# Reading a minibinder's interface with the exodeoxyribonuclease 7 small subunit

The starting design is an 88-residue helical minibinder that lies along the helices of its target, the exodeoxyribonuclease 7 small subunit from Eubacteriales. All structures and binding effects here are computed, and none is measured.

Target sequence: MSKEKSFEECMQDLDQIVKNIESGKMSLEDTLKEFSEGMRLSKYLLQMLDEIDKKVEMIMENDQNEVKIVDFEA

Starting design: MSERIQRLIARVLRPALERAREGAERGDRRAVREALEELDALQSGDEEDFREVIRRLPLSEEEREELERFWRIAFRVPPEEVEEALRR

The two are predicted to dock like this:
């Protein structure tokens, strides 16, 4: 089992954070903790998308053989 | 009091979250990225980014001021001090 959360699991966590805030059943202090956790999670999700996009670019480079390697040298 | 600000926070967050979820269900990575970038802008600590996002929402002047006050406190005050800061 991997220790890394999947993209879907992180999306579910983010959805739960918003639901918790929307319920109004938590203290303001807990609301701020949930809000802060959402910030970390959205950043983490964006990093996952960046890593996926980089893998897709490398696969397409290998498949097309037309992508220049200028970005790696710059 | 805290219930009102919590509802305002949810009204700001939910539209972008729903777009991200819909994009993920379609496998549309571009739509998901755009929605997550909006969420990140709301939570970046940059007041101008926050104002840009809430400008599009149909909020009263009082609701905007309340969100902006919350925003400043959320990024500058420890959680245990927030309730006191808001009561002033």
């Amino acid at each position: 089992m991997s220790k890394e959360k999947s993209f879907e699991e992180c999306m579910q966590d983010l959805d739960q954070i918003v639901k918790n805030i929307e319920s109004g059943k938590m203290s303001l202090e807990d609301t701020l903790k949930e809000f802060s956790e959402g910030m970390r999670l959205s950043k983490y999700l964006l990093q996952m998308l960046d890593e996926i996009d980089k893998k897709v670019e490398m696969i397409m480079e290998n498949d097309q053989n037309e992508v220049k390697i200028v970005d790696f040298e710059a | 009091m805290s219930e009102r600000i919590q509802r305002l926070i949810a009204r700001v967050l939910r539209p972008a979250l729903e777009r991200a979820r819909e994009g993920a269900e379609r496998g549309d990575r571009r739509a998901v990225r755009e929605a997550l970038e909006e969420l990140d802008a709301l939570q970046s600590g940059d007041e101008e980014d926050f104002r840009e996002v809430i400008r599009r929402l149909p909020l009263s002047e009082e609701e905007r001021e309340e969100l902006e006050r919350f925003w400043r406190i959320a990024f500058r005050v420890p959680p245990e001090e927030v309730e006191e800061a808001l009561r002033r």

The binder's first helix sets Ile9, Leu13 and Leu17 against a hydrophobic surface formed by target Leu14, Val18, Ile21 and Phe35. Its second helix follows the target from Phe35 to Asp53, while its fourth and fifth cover target Leu28 and Leu32.

Each mutant is built on, and compared with, the template: the best design so far. Residues belong to the binder unless marked as the target's.

## The two main helices

Q: What happens on changing methionine 1 to serine, leucine 13 to methionine and glutamine 43 to aspartate?

A: The mutant is predicted to strengthen binding and becomes the template. Met13 keeps leucine's contacts with target Val18 and Phe35. Asp43 trades a hydrogen bond to the backbone of target Met39 for a salt bridge with target Lys43, while Ser1 makes no lasting contact. A more flexible fit or the new charge pair may help, but neither is tested alone.

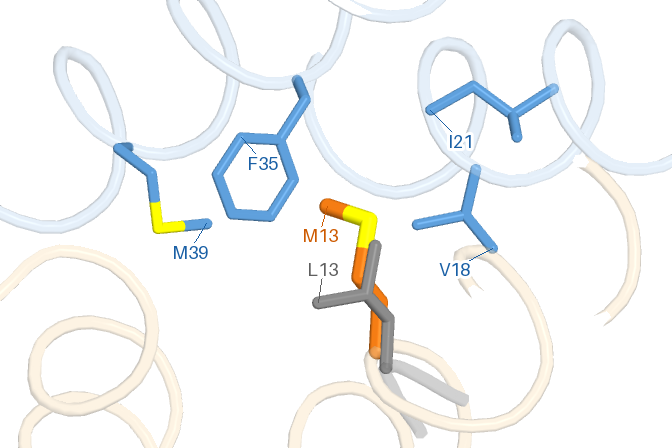
Leucine 13 to methionine near target Val18 and Phe35, with the old side chain gray, the new one orange and target residues blue. Throughout, dashed lines are the polar contacts of just the one model drawn; the text goes by what most predictions agree on, which may be fewer bonds.

Q: What about arginine 33 to isoleucine, phenylalanine 70 to isoleucine and glutamate 83 to aspartate?

A: Binding is predicted to weaken greatly. Ile33 cannot keep arginine's salt bridges with target Asp50 and Asp53, and Ile70 loses the ring's hold on target Leu28 and Leu32. Asp83 settles against target Leu28. Two separate patches suffer, so the cost cannot be assigned to one.

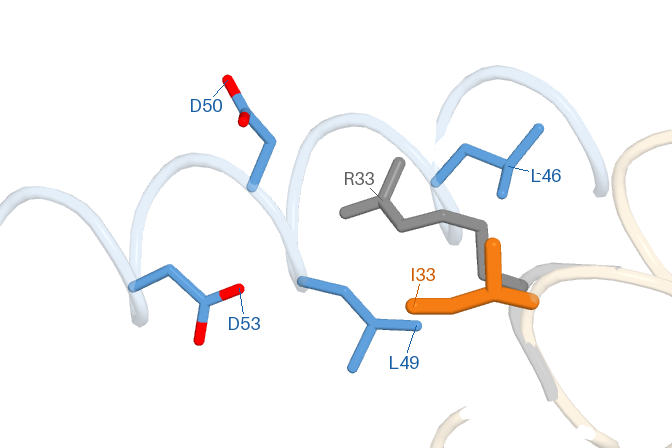
Arginine 33 to isoleucine near target Leu49, Asp50 and Asp53.

Q: How do glutamine 6 to leucine and arginine 29 to phenylalanine fare?

A: They are predicted to weaken binding. Leu6 touches target Leu28 and Thr31 but cannot hydrogen-bond to the backbone of target Met26. Phe29 reaches target Phe7 while giving up the salt bridge with target Asp53. The added hydrophobic contact apparently does not repay the lost polar bonds.

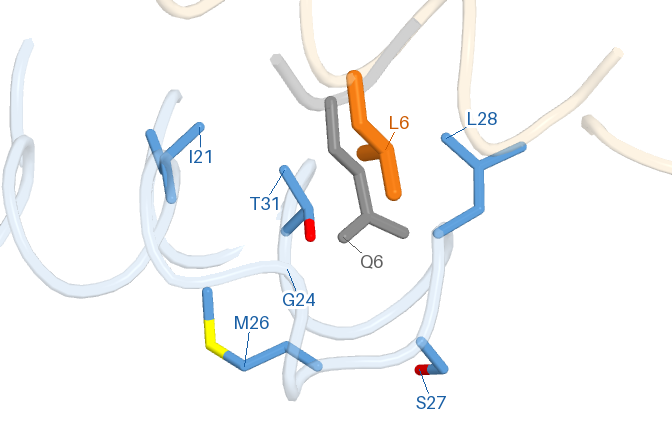
Glutamine 6 to leucine near target Met26, Leu28 and Thr31.

Q: What follows from methionine 13 to leucine, proline 15 to serine and aspartate 43 to arginine?

A: Predicted binding stays about level, and the template stands. Leu13 covers the same target Val18 and Phe35, and Ser15 has no steady partner. Arg43 puts a positive charge beside target Lys43, which suggests that the salt bridge it replaces is dispensable.

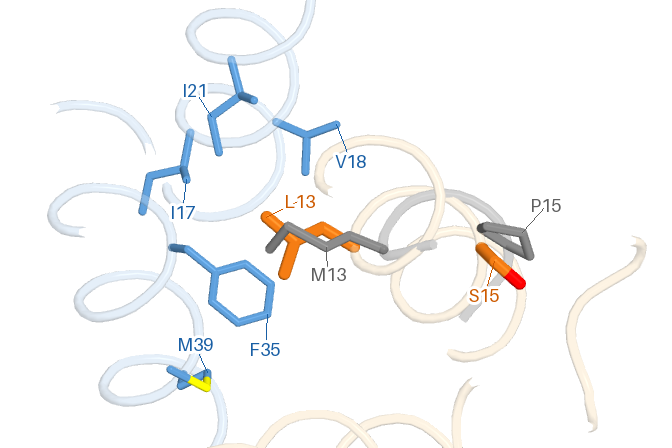
Methionine 13 to leucine and proline 15 to serine, shown with target Val18 and Phe35.

Q: And arginine 21 to tyrosine, leucine 42 to glutamate and glutamate 80 to asparagine?

A: This set is predicted to weaken binding sharply. Tyr21 stays on target Met11 without a salt bridge to target Asp15, and Asn80 leaves target Glu29. Glu42 gains a backbone hydrogen bond with target Lys43 but loses leucine's contact with target Phe35. Putting a charge in that hydrophobic position is a plausible cost.

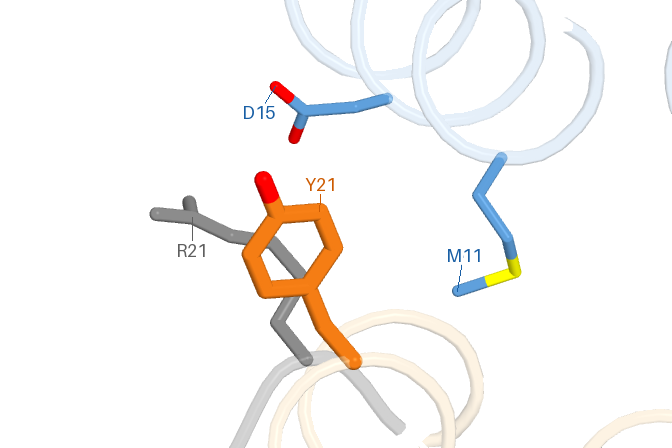
Arginine 21 to tyrosine near target Met11 and Asp15.

Q: What comes of arginine 29 to glutamate, leucine 36 to methionine and proline 79 to glutamate?

A: Together they are predicted to weaken binding. Glu29 faces target Asp53 with a like charge, and Glu79 loses proline's contact with target Leu32. Met36 extends to target Leu14, but any benefit seems outweighed.

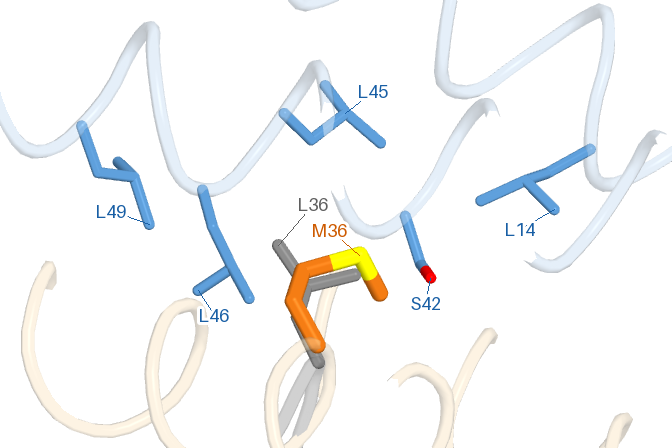
Leucine 36 to methionine near target Leu14, Ser42, Leu45 and Leu46.

Q: Where do arginine 14 to phenylalanine, arginine 21 to leucine and glutamate 83 to arginine lead?

A: The mutant is predicted to weaken binding markedly. Phe14 and Leu21 still touch the target, and Arg83 meets target Leu28, but the first helix loses its salt bridges with target Asp15 and Glu22. Leaving both acids without a positive partner probably hurts.

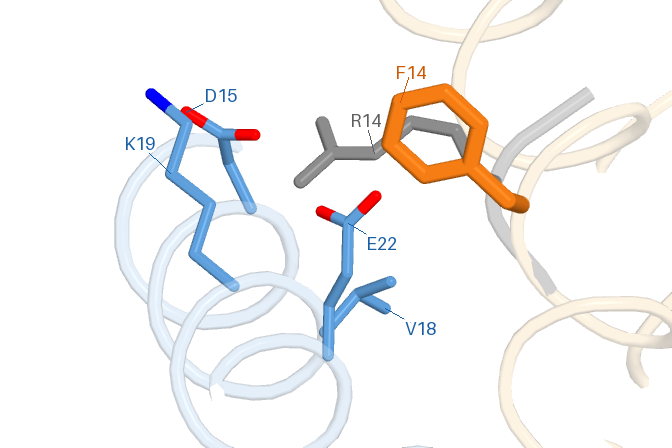
Arginine 14 to phenylalanine near target Asp15, Val18 and Glu22.

## The target's surface from Leu28 to Lys43

Q: What is the effect of phenylalanine 70 to alanine with glutamate 80 to glycine?

A: The pair is predicted to weaken binding greatly. Gly80 removes a like charge beside target Glu29 and makes a backbone hydrogen bond with it, which looks favorable. Ala70, however, is too short to reach target Leu28 and Leu32. As with isoleucine there, the missing ring is a likely cause.

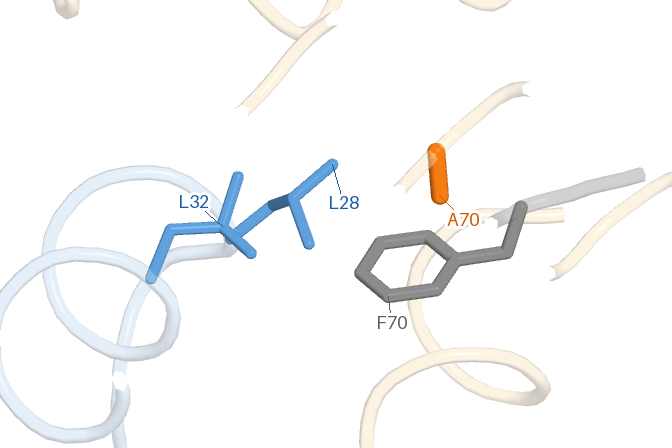
Phenylalanine 70 to alanine near target Leu28 and Leu32.

Q: How about arginine 21 to methionine with aspartate 40 to leucine?

A: These substitutions are predicted to strengthen binding, and both pass into the template. Met21 lies against target Met11 and Asp15, while Leu40 spreads over target Met39, Ser42 and Lys43. Each gives up a salt bridge. Leucine's broader packing may more than repay that, although Met21 could contribute too.

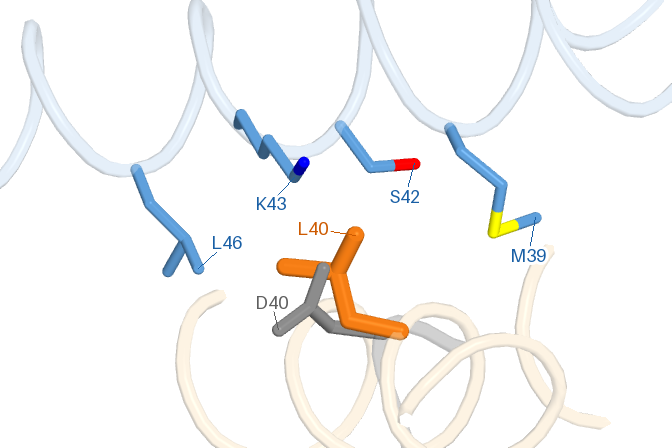
Aspartate 40 to leucine near target Met39, Ser42 and Lys43.

## The two ends of the interface

Q: What results from glutamine 6 to phenylalanine, arginine 33 to glutamate and leucine 39 to alanine?

A: Binding is predicted to weaken severely. Phe6 lies along the target's loop but forfeits hydrogen bonds to target Met26 and Thr31. Glu33 replaces the positive partner of target Asp50 and Asp53 with another acid, probably a poor match. Position 39 only grazes the target before and after.

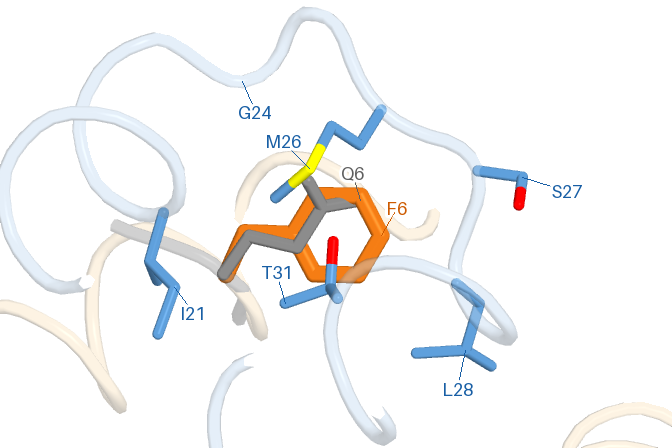
Glutamine 6 to phenylalanine near target Met26, Ser27, Leu28 and Thr31.

Q: What of glutamine 6 to valine, alanine 10 to methionine and arginine 33 to proline?

A: They are predicted to weaken binding greatly. The mutant cannot be placed reliably on the target, so its contacts are unknown. Proline may disrupt the second helix, valine lacks glutamine's hydrogen-bonding group, and methionine may crowd target Ile21 and Glu22.

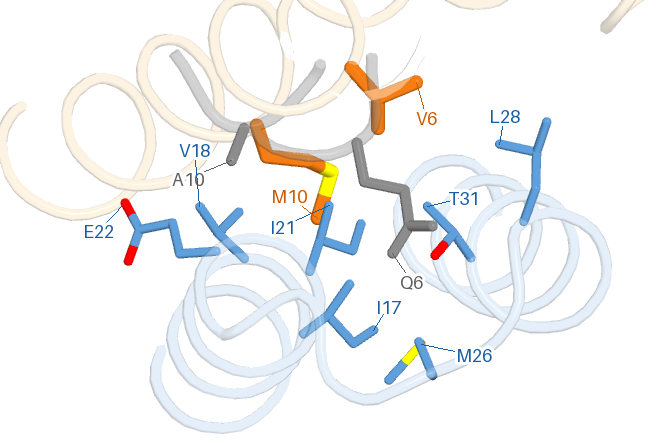
Glutamine 6 to valine and alanine 10 to methionine, laid onto the template's pose near target Ile21, Glu22 and Thr31.

Q: What do alanine 31 to glycine and glutamate 81 to glutamine do?

A: They leave predicted binding essentially unchanged and are not kept. These positions, in the second and fifth helices, have no stable contact with the target in either form.

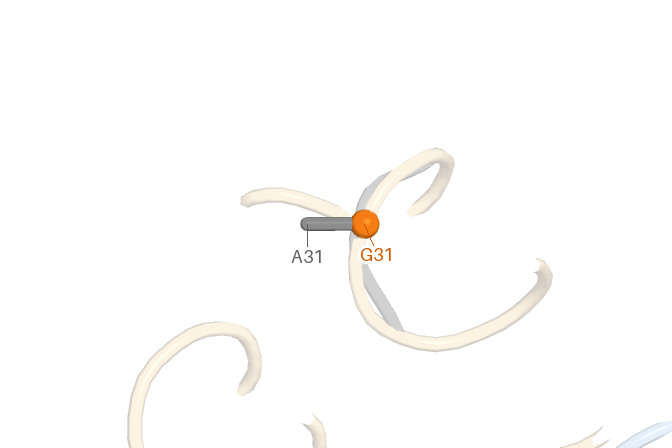
Alanine 31 to glycine, with no target residue close enough to draw.

Q: And aspartate 28 to tyrosine with arginine 33 to serine?

A: This mutant is predicted to weaken binding sharply. In the template, Asp28 sits in a loop without a steady target partner, while Arg33 touches target Leu46 and Leu49 and pairs with the nearby acids. Serine may be too small to cover that surface, but the mutant's placement is too uncertain for contacts to explain the result.

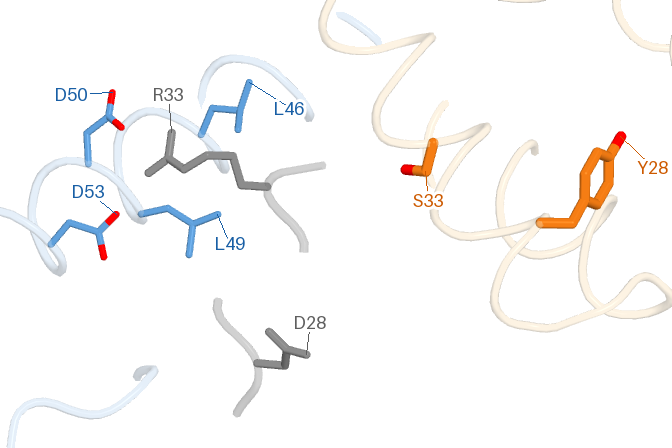
Arginine 33 to serine and aspartate 28 to tyrosine, laid onto the template's pose near target Leu49, Asp50 and Asp53.

## Along the helical faces

Q: How does the design respond to alanine 10 to glycine, arginine 14 to leucine and leucine 39 to threonine?

A: Its binding is predicted to weaken greatly. Leu14 keeps contact with target Val18 but loses the salt bridges to target Asp15 and Glu22. Gly10 only brushes target Ile21 and Glu22, while Thr39 meets target Met39. Losing Arg14 is again a suspect, though glycine may also loosen the helix.

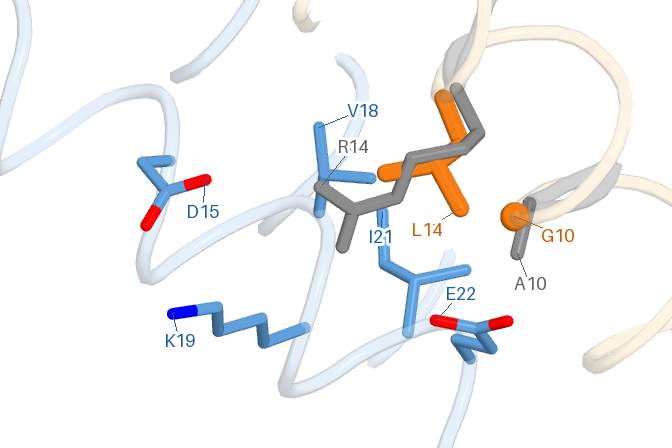
Arginine 14 to leucine and alanine 10 to glycine near target Asp15, Val18, Ile21 and Glu22.

Q: What happens with leucine 40 to histidine and aspartate 43 to glutamate?

A: The two are predicted to weaken binding markedly. His40 retains target Lys43 but lets go of target Met39 and Ser42, and Glu43 loses aspartate's contact with target Phe35. Close packing in this central patch appears to matter.

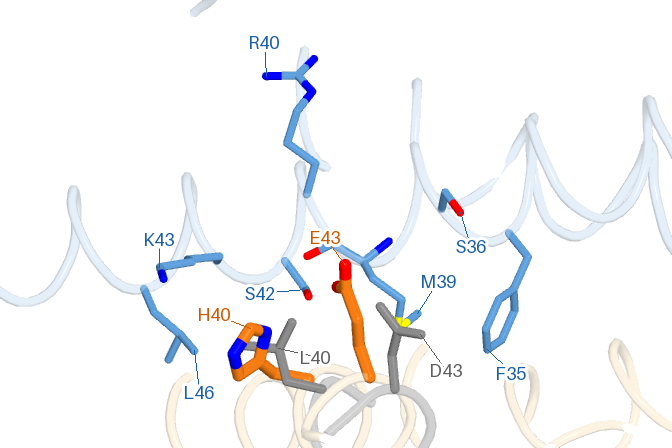
Leucine 40 to histidine and aspartate 43 to glutamate near target Phe35, Met39, Ser42 and Lys43.

Q: What about glutamate 3 to glutamine and arginine 33 to glutamine?

A: Predicted binding holds roughly steady, and the template stays. Position 3 still skims target Gly24. Gln33 keeps contact with target Leu46 but loses target Leu49 and the salt bridges. Those bridges therefore seem dispensable, and earlier losses involving position 33 may reflect the particular replacement or its companion substitutions.

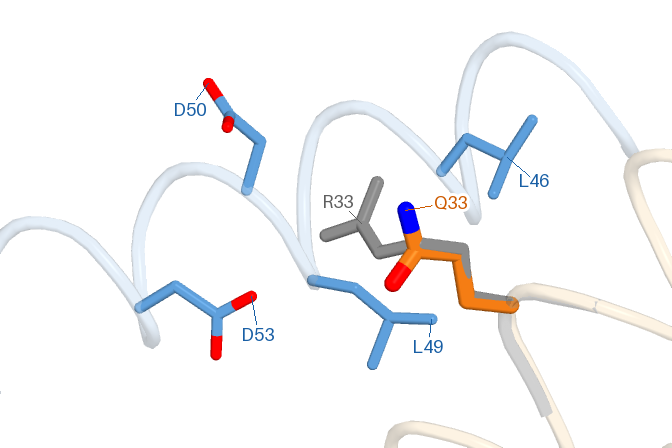
Arginine 33 to glutamine near target Leu46, Leu49, Asp50 and Asp53.

Q: How do valine 32 to alanine and alanine 35 to glycine turn out?

A: Little change in binding is predicted, and neither is retained. Ala32 scarcely reaches target Leu49, where valine rests, and position 35 has no steady partner. Valine's contact seems to contribute little.

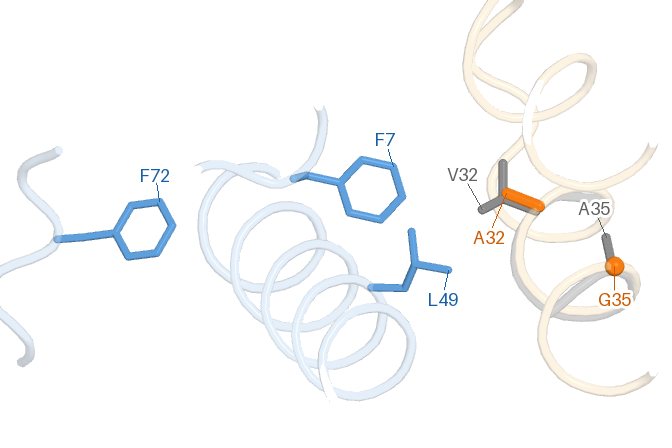
Valine 32 to alanine and alanine 35 to glycine, shown with target Phe7 and Leu49.

Q: What follows from aspartate 28 to serine, valine 32 to alanine and leucine 40 to glutamate?

A: The combination is predicted to weaken binding. Glu40 touches target Leu46 in place of target Met39, Ser42 and Lys43. Since Ser28 makes no lasting contact and Ala32 is tolerated in the previous mutant, losing Leu40 is the likeliest cause.

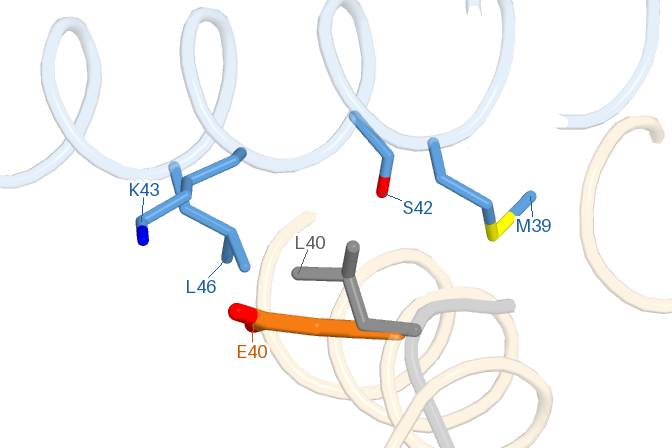
Leucine 40 to glutamate near target Met39, Ser42, Lys43 and Leu46.

## The whole interface

The best design carries methionine 1 to serine, leucine 13 to methionine, arginine 21 to methionine, aspartate 40 to leucine and glutamine 43 to aspartate. Together they are predicted to strengthen binding greatly over the start, and the modelled interface is a confident one.

Final design: SSERIQRLIARVMRPALERAMEGAERGDRRAVREALEELLALDSGDEEDFREVIRRLPLSEEEREELERFWRIAFRVPPEEVEEALRR

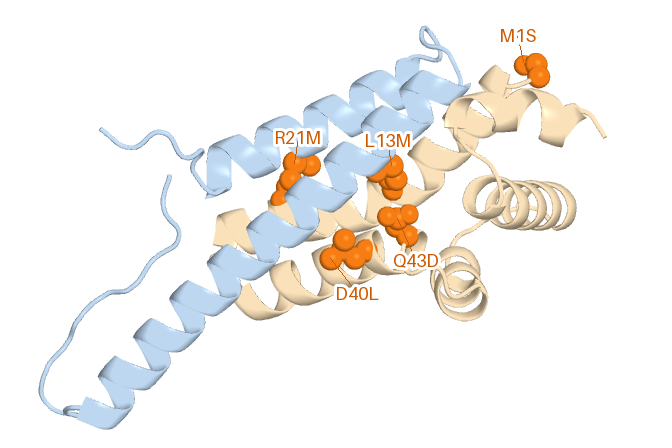
The final complex, with the target pale blue, the binder pale orange and side chains that differ from the start as orange spheres.

The predictions favor a hydrophobic center: methionine or leucine at 13 against target Val18 and Phe35, Leu42 on that same ring, and Leu40 across target Met39, Ser42 and Lys43. Beside this, they favor the large aromatic side chain of Phe70 over target Leu28 and Leu32.

Around the edges, they favor polar partners: Gln6 for the backbone of target Met26, Arg14 for target Asp15 and Glu22, and Arg29 for target Asp53. Other salt bridges appear optional, since methionine serves at 21 and glutamine at 33.

Most of these preferences are inferred from grouped substitutions. Within that limit, the predictions argue against shrinking Phe70, putting polar side chains at 40 or 42, making 6, 14 or 29 hydrophobic, placing proline at 33, or facing target Asp50 and Asp53 with more acids.